The target is an acyl-CoA thioesterase.

Target sequence: MSPHLGWAEAQWKPGVTVEERVRWSDVDAAGIICYGAYLRLYEIAETELFRAAGEPCHELFERHDVWLPRVHIESDFLRPAFLDDALRVTAGVESLGTTSIRLAFRVERAGEEIARARFVLVCVSRQGLRKRPLPASLVERLERFGERAGPALPR

Starting binder sequence: MKLKQVRVKARAENDKVVLSVDMDLRVANLDTTFSKEELEKMAREAIGGSPFSTFTVDEKIVEVEE

Predicted structure:
Amino acid sequence: MSPHLGWAEAQWKPGVTVEERVRWSDVDAAGIICYGAYLRLYEIAETELFRAAGEPCHELFERHDVWLPRVHIESDFLRPAFLDDALRVTAGVESLGTTSIRLAFRVERAGEEIARARFVLVCVSRQGLRKRPLPASLVERLERFGERAGPALPR
Amino acid sequence: MKLKQVRVKARAENDKVVLSVDMDLRVANLDTTFSKEELEKMAREAIGGSPFSTFTVDEKIVEVEE
Repeated sequence: MSPHLGWAEAQWKPGVTVEERVRWSDVDAAGIICYGAYLRLYEIAETELFRAAGEPCHELFERHDVWLPRVHIESDFLRPAFLDDALRVTAGVESLGTTSIRLAFRVERAGEEIARARFVLVCVSRQGLRKRPLPASLVERLERFGERAGPALPR
Repeated sequence: MKLKQVRVKARAENDKVVLSVDMDLRVANLDTTFSKEELEKMAREAIGGSPFSTFTVDEKIVEVEE
């Protein structure tokens, strides 16, 4: 089994949770969420994660002169969702490499996990898109954010 | 549990820039069929909208634990 499915609590750093509803544009003719709609949900949570860490994306790219392209996406689609369902989307930092960020996501409906995902972002210079180390201040903010964000699990 | 795994590799390339994304999608509904157009749309949204120079899909059933 891949660690992809085993990330429930072990390596999970506390992050942000956003509340979203399944929209008309998210569903097929039967009112069932399209799998591509989950990418929109993950992106919303990703954006809010960086904002909460003090690195809103429009400032982050300019401030550090980098882009953070997604080079790898894993997503498990476990249960269907339907038009107007209320979803909770949680995003957090799973790990930081020298040039990479691994993010984890969970989507819940009424307390049940219906989807989960992992993104790998790679830090590149804005000119030429050459891989480069994550800016130290970005790393610091993401690490400190994770230390302060969620409750510790009881013993 | 059994999941249907669909792996997509997409690469957008021109003379100056190469962007690529790997997607590993796993679906509990084993009867699911992804159209090529649907997978292309998902990959394009993930990578930021560039036309692809290459696009490949691999599909299999895998056993996964919670």

All structures and binding effects described here are computed rather than measured, and may be mistaken.

## Mutant 1: positions 21 and 26

Here Val21→Ile and Arg26→Ser are examined, both in the binder's second strand. Val21 touches target Val71, while Arg26 lies against target Leu5 and forms a salt bridge with Asp76. Predicted binding is diminished by the pair. Ile21 additionally reaches target Ile73, and Ser26 keeps the backbone hydrogen bonds but loses the salt bridge and the Leu5 contact. Serine may be too short to engage Asp76 well, although the two changes are not separated.

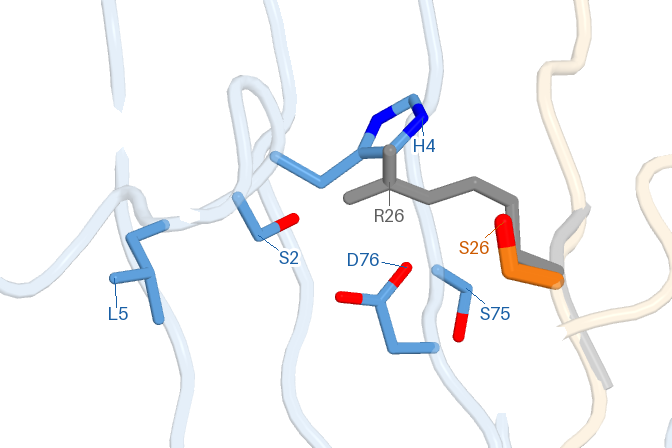
Arg26→Ser near target Leu5, Ser75 and Asp76, with the old side chain in gray, the new one in orange and target residues in blue. Each close-up shows one of several predicted models, with close polar atoms joined by dashes; the text goes by what most predictions agree on, which may be fewer bonds.

## Mutant 2: positions 26 and 34

Arg26→His replaces the same partner of target Asp76, and Phe34→Trp enlarges a loop residue resting on target Tyr35. Under this variant, interaction with the target is predicted to be disfavoured. His26 hydrogen-bonds to Asp76, and Trp34 touches both Tyr35 and target Phe77, but binder Met42 loses contact with Tyr35. The larger ring may crowd its neighbours, though either change could be responsible.

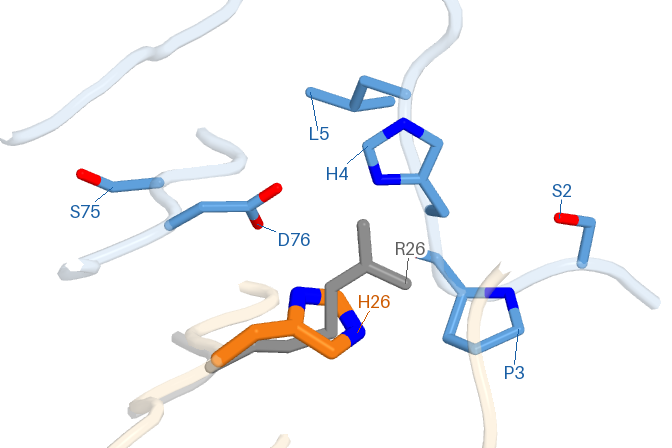
Arg26→His near target Leu5, Ser75 and Asp76.

## Mutant 3: positions 22 and 24

Asp22→Glu and Asp24→Ile alter two residues whose backbones pair with the target strand from Val71 to Ser75. Asp24 also lies against target Glu74. For this variant, binding probably improves, and it becomes the working design.

The backbone pairing survives, Glu22 hydrogen-bonds to target His72, and Ile24 contacts His72 and Glu74. Binder Arg26 gains a salt bridge with Glu74, and binder Met23 and Val27 meet target Ile73 and Phe77, respectively. Removing a negative charge beside Glu74 plausibly relieves repulsion, but neither change can be credited alone.

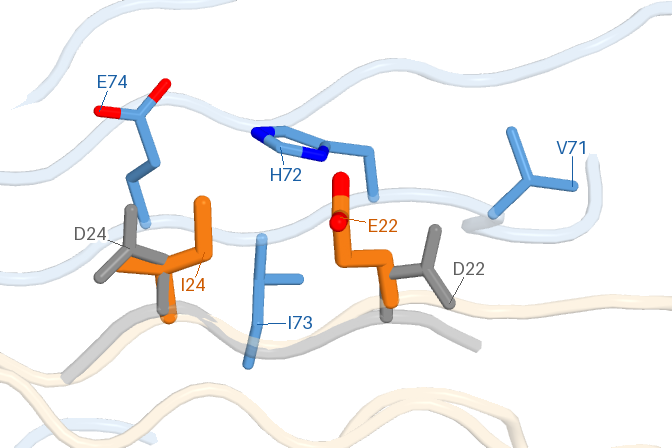
Asp22→Glu and Asp24→Ile beside target Val71, His72, Ile73 and Glu74.

## Mutant 4: a smaller residue at 24

Here Ile24→Val is examined, shortening the side chain that covers target His72 and Glu74. Modelled binding is essentially unaffected, and Ile24 stays. Valine keeps the backbone bonds and the Glu74 contact but no longer reaches His72, which suggests that this contact contributes little.

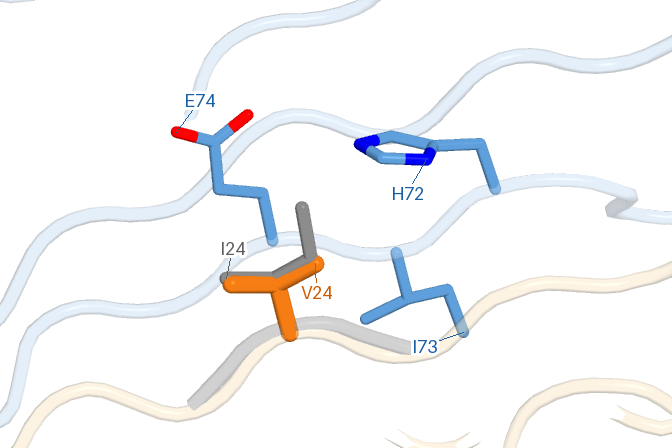
Ile24→Val beside target His72, Ile73 and Glu74.

## Mutant 5: a larger residue at 24

Ile24→Trp places a bulky ring at the same site over target His72 and Glu74. Under this variant, the interaction is expected to be much the same, so the change is not kept. Tryptophan touches both residues, while binder Glu22 loses His72 and binder Met23 loses target Ile73. The position appears tolerant of very different sizes.

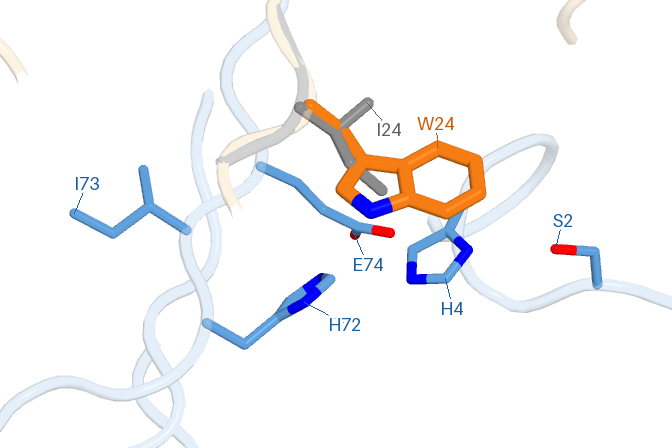
Ile24→Trp near target His72, Ile73 and Glu74.

## Mutant 6: positions 22 and 25

Glu22→Asp shortens the partner of target His72, and Leu25→Glu puts a charge on the strand residue touching target Phe77. For this variant, binding probably deteriorates sharply. Asp22 still hydrogen-bonds to His72 but no longer packs against it. Glu25 stays beside Phe77 and hydrogen-bonds to target Ser75, while binder Val21 loses target Val71. The cost of holding a carboxylate against an aromatic surface is the likelier cause, although it is not isolated.

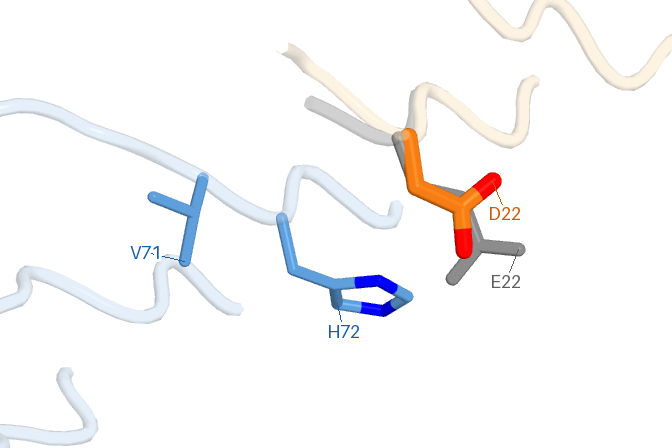
Glu22→Asp beside target Val71 and His72.

## Mutant 7: position 21

Here Val21→Ile is examined alone, adding a carbon to the side chain against target Val71. Computed binding is about the same, and Val21 remains. Isoleucine again reaches target Ile73, without evident benefit. This points to Arg26→Ser as the liability in the first mutant, though the working design has since changed.

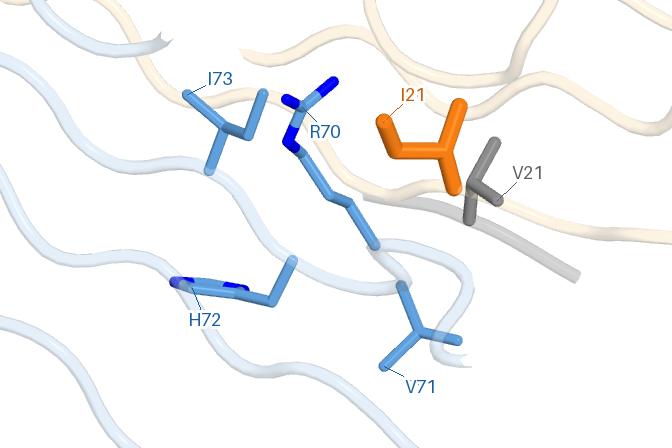
Val21→Ile near target Val71, His72 and Ile73.

## Mutant 8: position 23

Met23→Gln makes the strand residue resting on target Ile73 polar. Under this variant, the modelled interaction is disfavoured. Glutamine still touches Ile73, while binder Met42 loses target Leu39. An amide gives up favourable bonds with water when set against a hydrocarbon side chain, which may explain the decline.

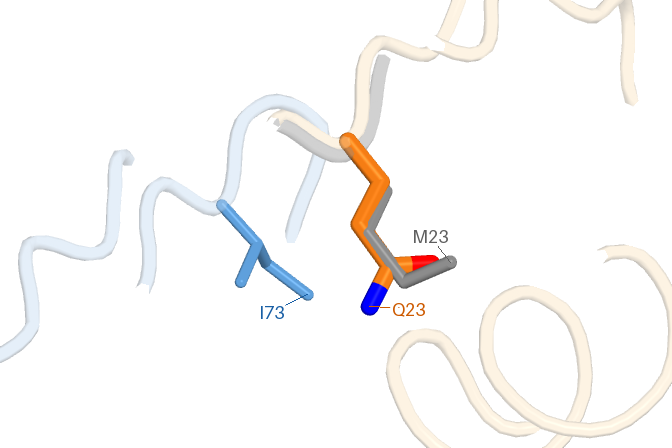
Met23→Gln beside target Ile73.

## Mutant 9: positions 28 and 34

Ala28→Ile and Phe34→Tyr both lie in loop regions. Ala28 touches target Leu78 and bonds to the Phe77 backbone, while Phe34 meets target Tyr35. For this variant, binding probably deteriorates. Both new residues keep these contacts, but binder Thr32 loses its hydrogen bond to Tyr35. The added bulk may shift the loop, though the contacts do not clearly explain the result.

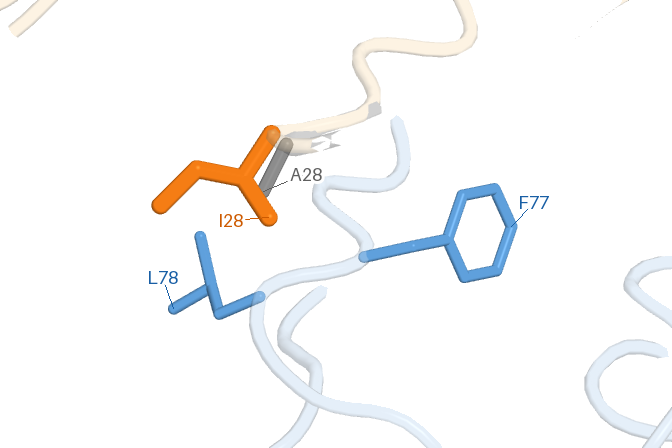
Ala28→Ile beside target Phe77 and Leu78.

## Mutant 10: positions 34 and 65

Here Phe34→Glu and Glu65→Ala are examined. Phe34 rests on target Tyr35, whereas Glu65, near the binder's C-terminus, only grazes target His4 and Arg116. Predicted binding is greatly diminished. Ala65 forms a backbone hydrogen bond to Arg116, but Glu34 makes no lasting contact with the target. Binder Thr32 also loses its bond to Tyr35, and binder Met23 and Ala46 lose target Ile73. Exchanging an aromatic ring for a charge probably unsettles this hydrophobic region, although the alanine may contribute.

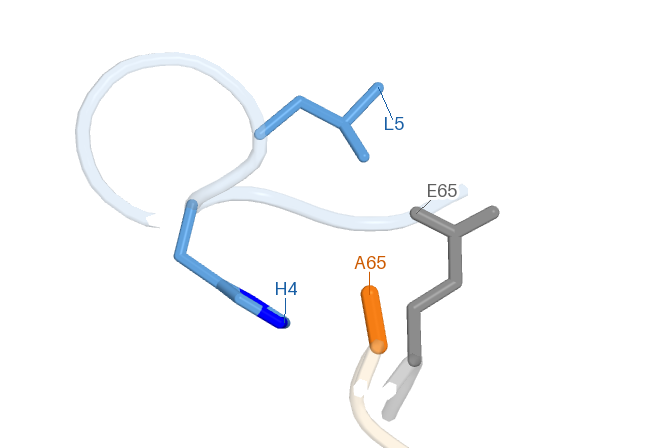
Glu65→Ala near target His4 and Leu5.

## Mutant 11: position 26

Arg26→Asn removes the charge that now forms salt bridges with target Glu74 and Asp76. Under this variant, the interaction is predicted to be largely unaffected, and Arg26 is retained. Asparagine hydrogen-bonds to both acids and preserves the backbone pairing, although binder Val27 loses target Phe77. A positive charge therefore seems dispensable when a neutral side chain can engage both carboxylates.

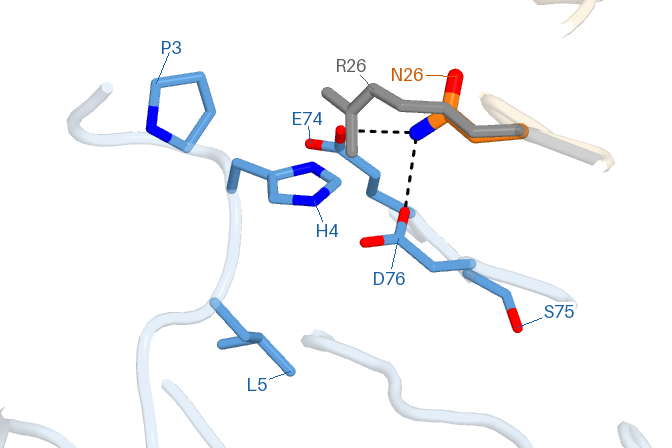
Arg26→Asn near target Glu74, Ser75 and Asp76.

## Mutant 12: position 42

Met42→Arg alters a residue in the binder's helix that touches target Tyr35, Gly36 and Leu39. For this variant, binding probably improves, and it becomes the working design.

Arginine keeps Gly36 and Leu39 but leaves Tyr35, which binder Leu25 now contacts. Binder Ala46 pairs with the backbone of target Arg70, and binder Glu66 gains a salt bridge with target Arg79. In exchange, binder Val27 and Thr32 lose Tyr35, and Ile24 loses target His72. Arginine's long hydrocarbon stem can pack much as methionine does while its charge stays solvated. Since it forms no salt bridge itself, the gain may come from a small repositioning of the binder.

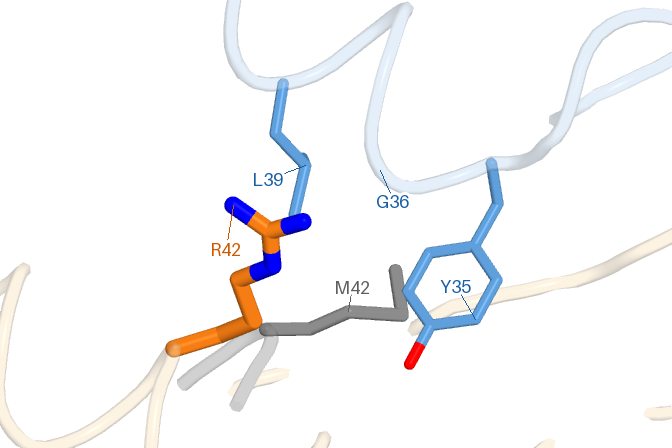
Met42→Arg beside target Tyr35, Gly36 and Leu39.

## Mutant 13: position 20

Here Ser20→Arg is examined, at a strand position that only brushes target Val71. Predicted binding is little affected, and the change is dropped. Arginine makes no closer contact than serine, so the side chain probably points away from the interface.

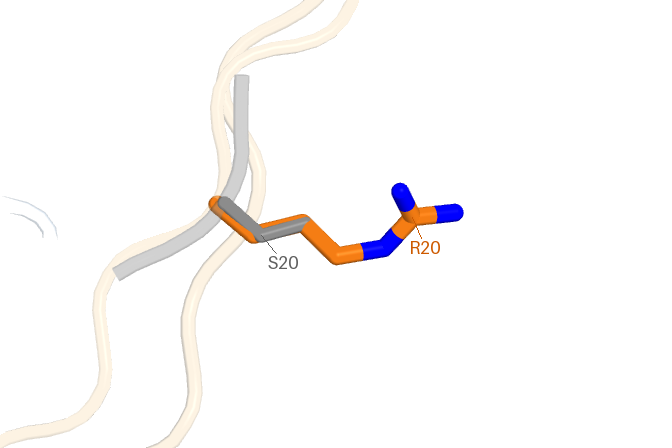
Ser20→Arg, with no target residue near enough to be drawn.

## Mutant 14: position 65

Glu65→Pro replaces a residue whose backbone now hydrogen-bonds to target Arg116. Under this variant, the interaction is expected to be about the same, and Glu65 stays. Proline loses that bond and rests on target His4 instead. The two contacts may offset each other, or both may matter little so near the chain's end.

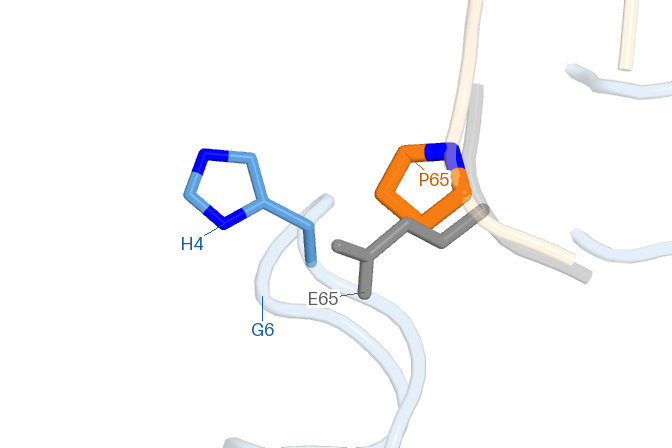
Glu65→Pro near target His4 and Gly6.

## Mutant 15: position 17

Val17→Phe enlarges the strand residue touching Leu129 in a target loop. For this variant, binding probably persists unchanged, and the working design keeps valine. Phenylalanine retains the Leu129 contact, and binder Leu19 gains target Pro69. A small hydrophobic residue appears sufficient at this edge of the interface.

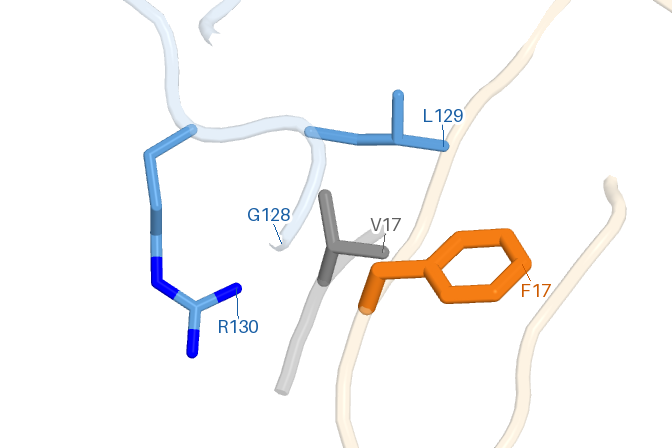
Val17→Phe near target Gly128, Leu129 and Arg130.

## Mutant 16: positions 24 and 65

Here Ile24→Trp and Glu65→Thr are examined together. Ile24 lies against target Glu74, and the Glu65 backbone bonds to target Arg116. Computed binding is essentially unaffected, and neither change is kept. Trp24 preserves the strand pairing and the Glu74 contact, Thr65 only skims Arg116, and binder Glu22 loses its hydrogen bond to target His72. The result agrees with the earlier tolerance at both positions.

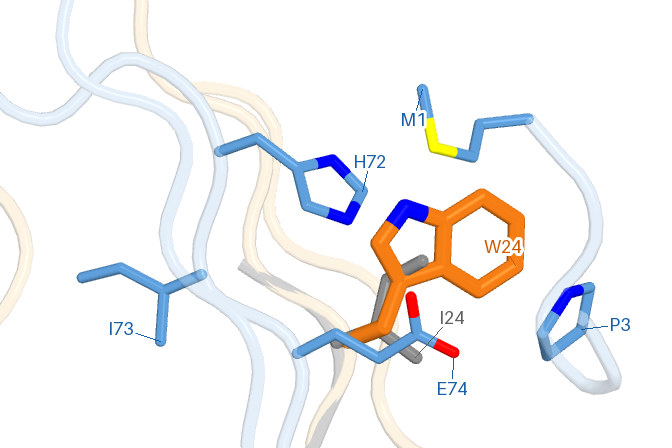
Ile24→Trp near target His72, Ile73 and Glu74.

## What the predictions favour

The best design is mutant 12, which carries Asp22→Glu, Asp24→Ile and Met42→Arg. Its interface is modelled with confidence, and it is predicted to bind far better than the starting design.

Final binder sequence: MKLKQVRVKARAENDKVVLSVEMILRVANLDTTFSKEELEKRAREAIGGSPFSTFTVDEKIVEVEE

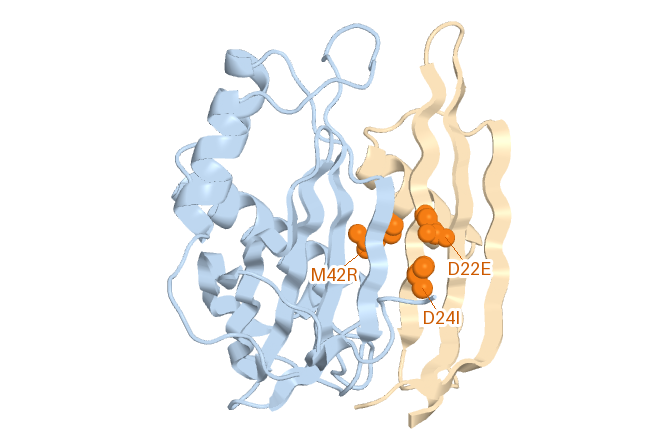
The final complex, with the target in pale blue, the binder in pale orange and side chains that differ from the start as orange spheres.

The predictions favour a binder that pairs a strand with target Val71 to Phe77, through the backbones of binder positions 22, 24, 26 and 28. Between these, hydrophobic side chains at 21, 23, 25 and 27 cover target Val71, Ile73 and Phe77. Binder Leu25 and Phe34 meet target Tyr35, and a long side chain at 42, with arginine preferred to methionine, lies across target Gly36 and Leu39.

On the strand's other face, the predictions favour glutamate at 22 beside target His72, an uncharged residue at 24, where size matters little, and arginine or asparagine at 26 to engage target Glu74 and Asp76. Binder positions 17, 20 and 65 tolerate the changes tried.

The predictions argue against a polar residue at 23. Less certainly, because these changes came in pairs, they disfavour acids at 24, 25 and 34, serine or histidine at 26, and extra bulk at 28 or 34.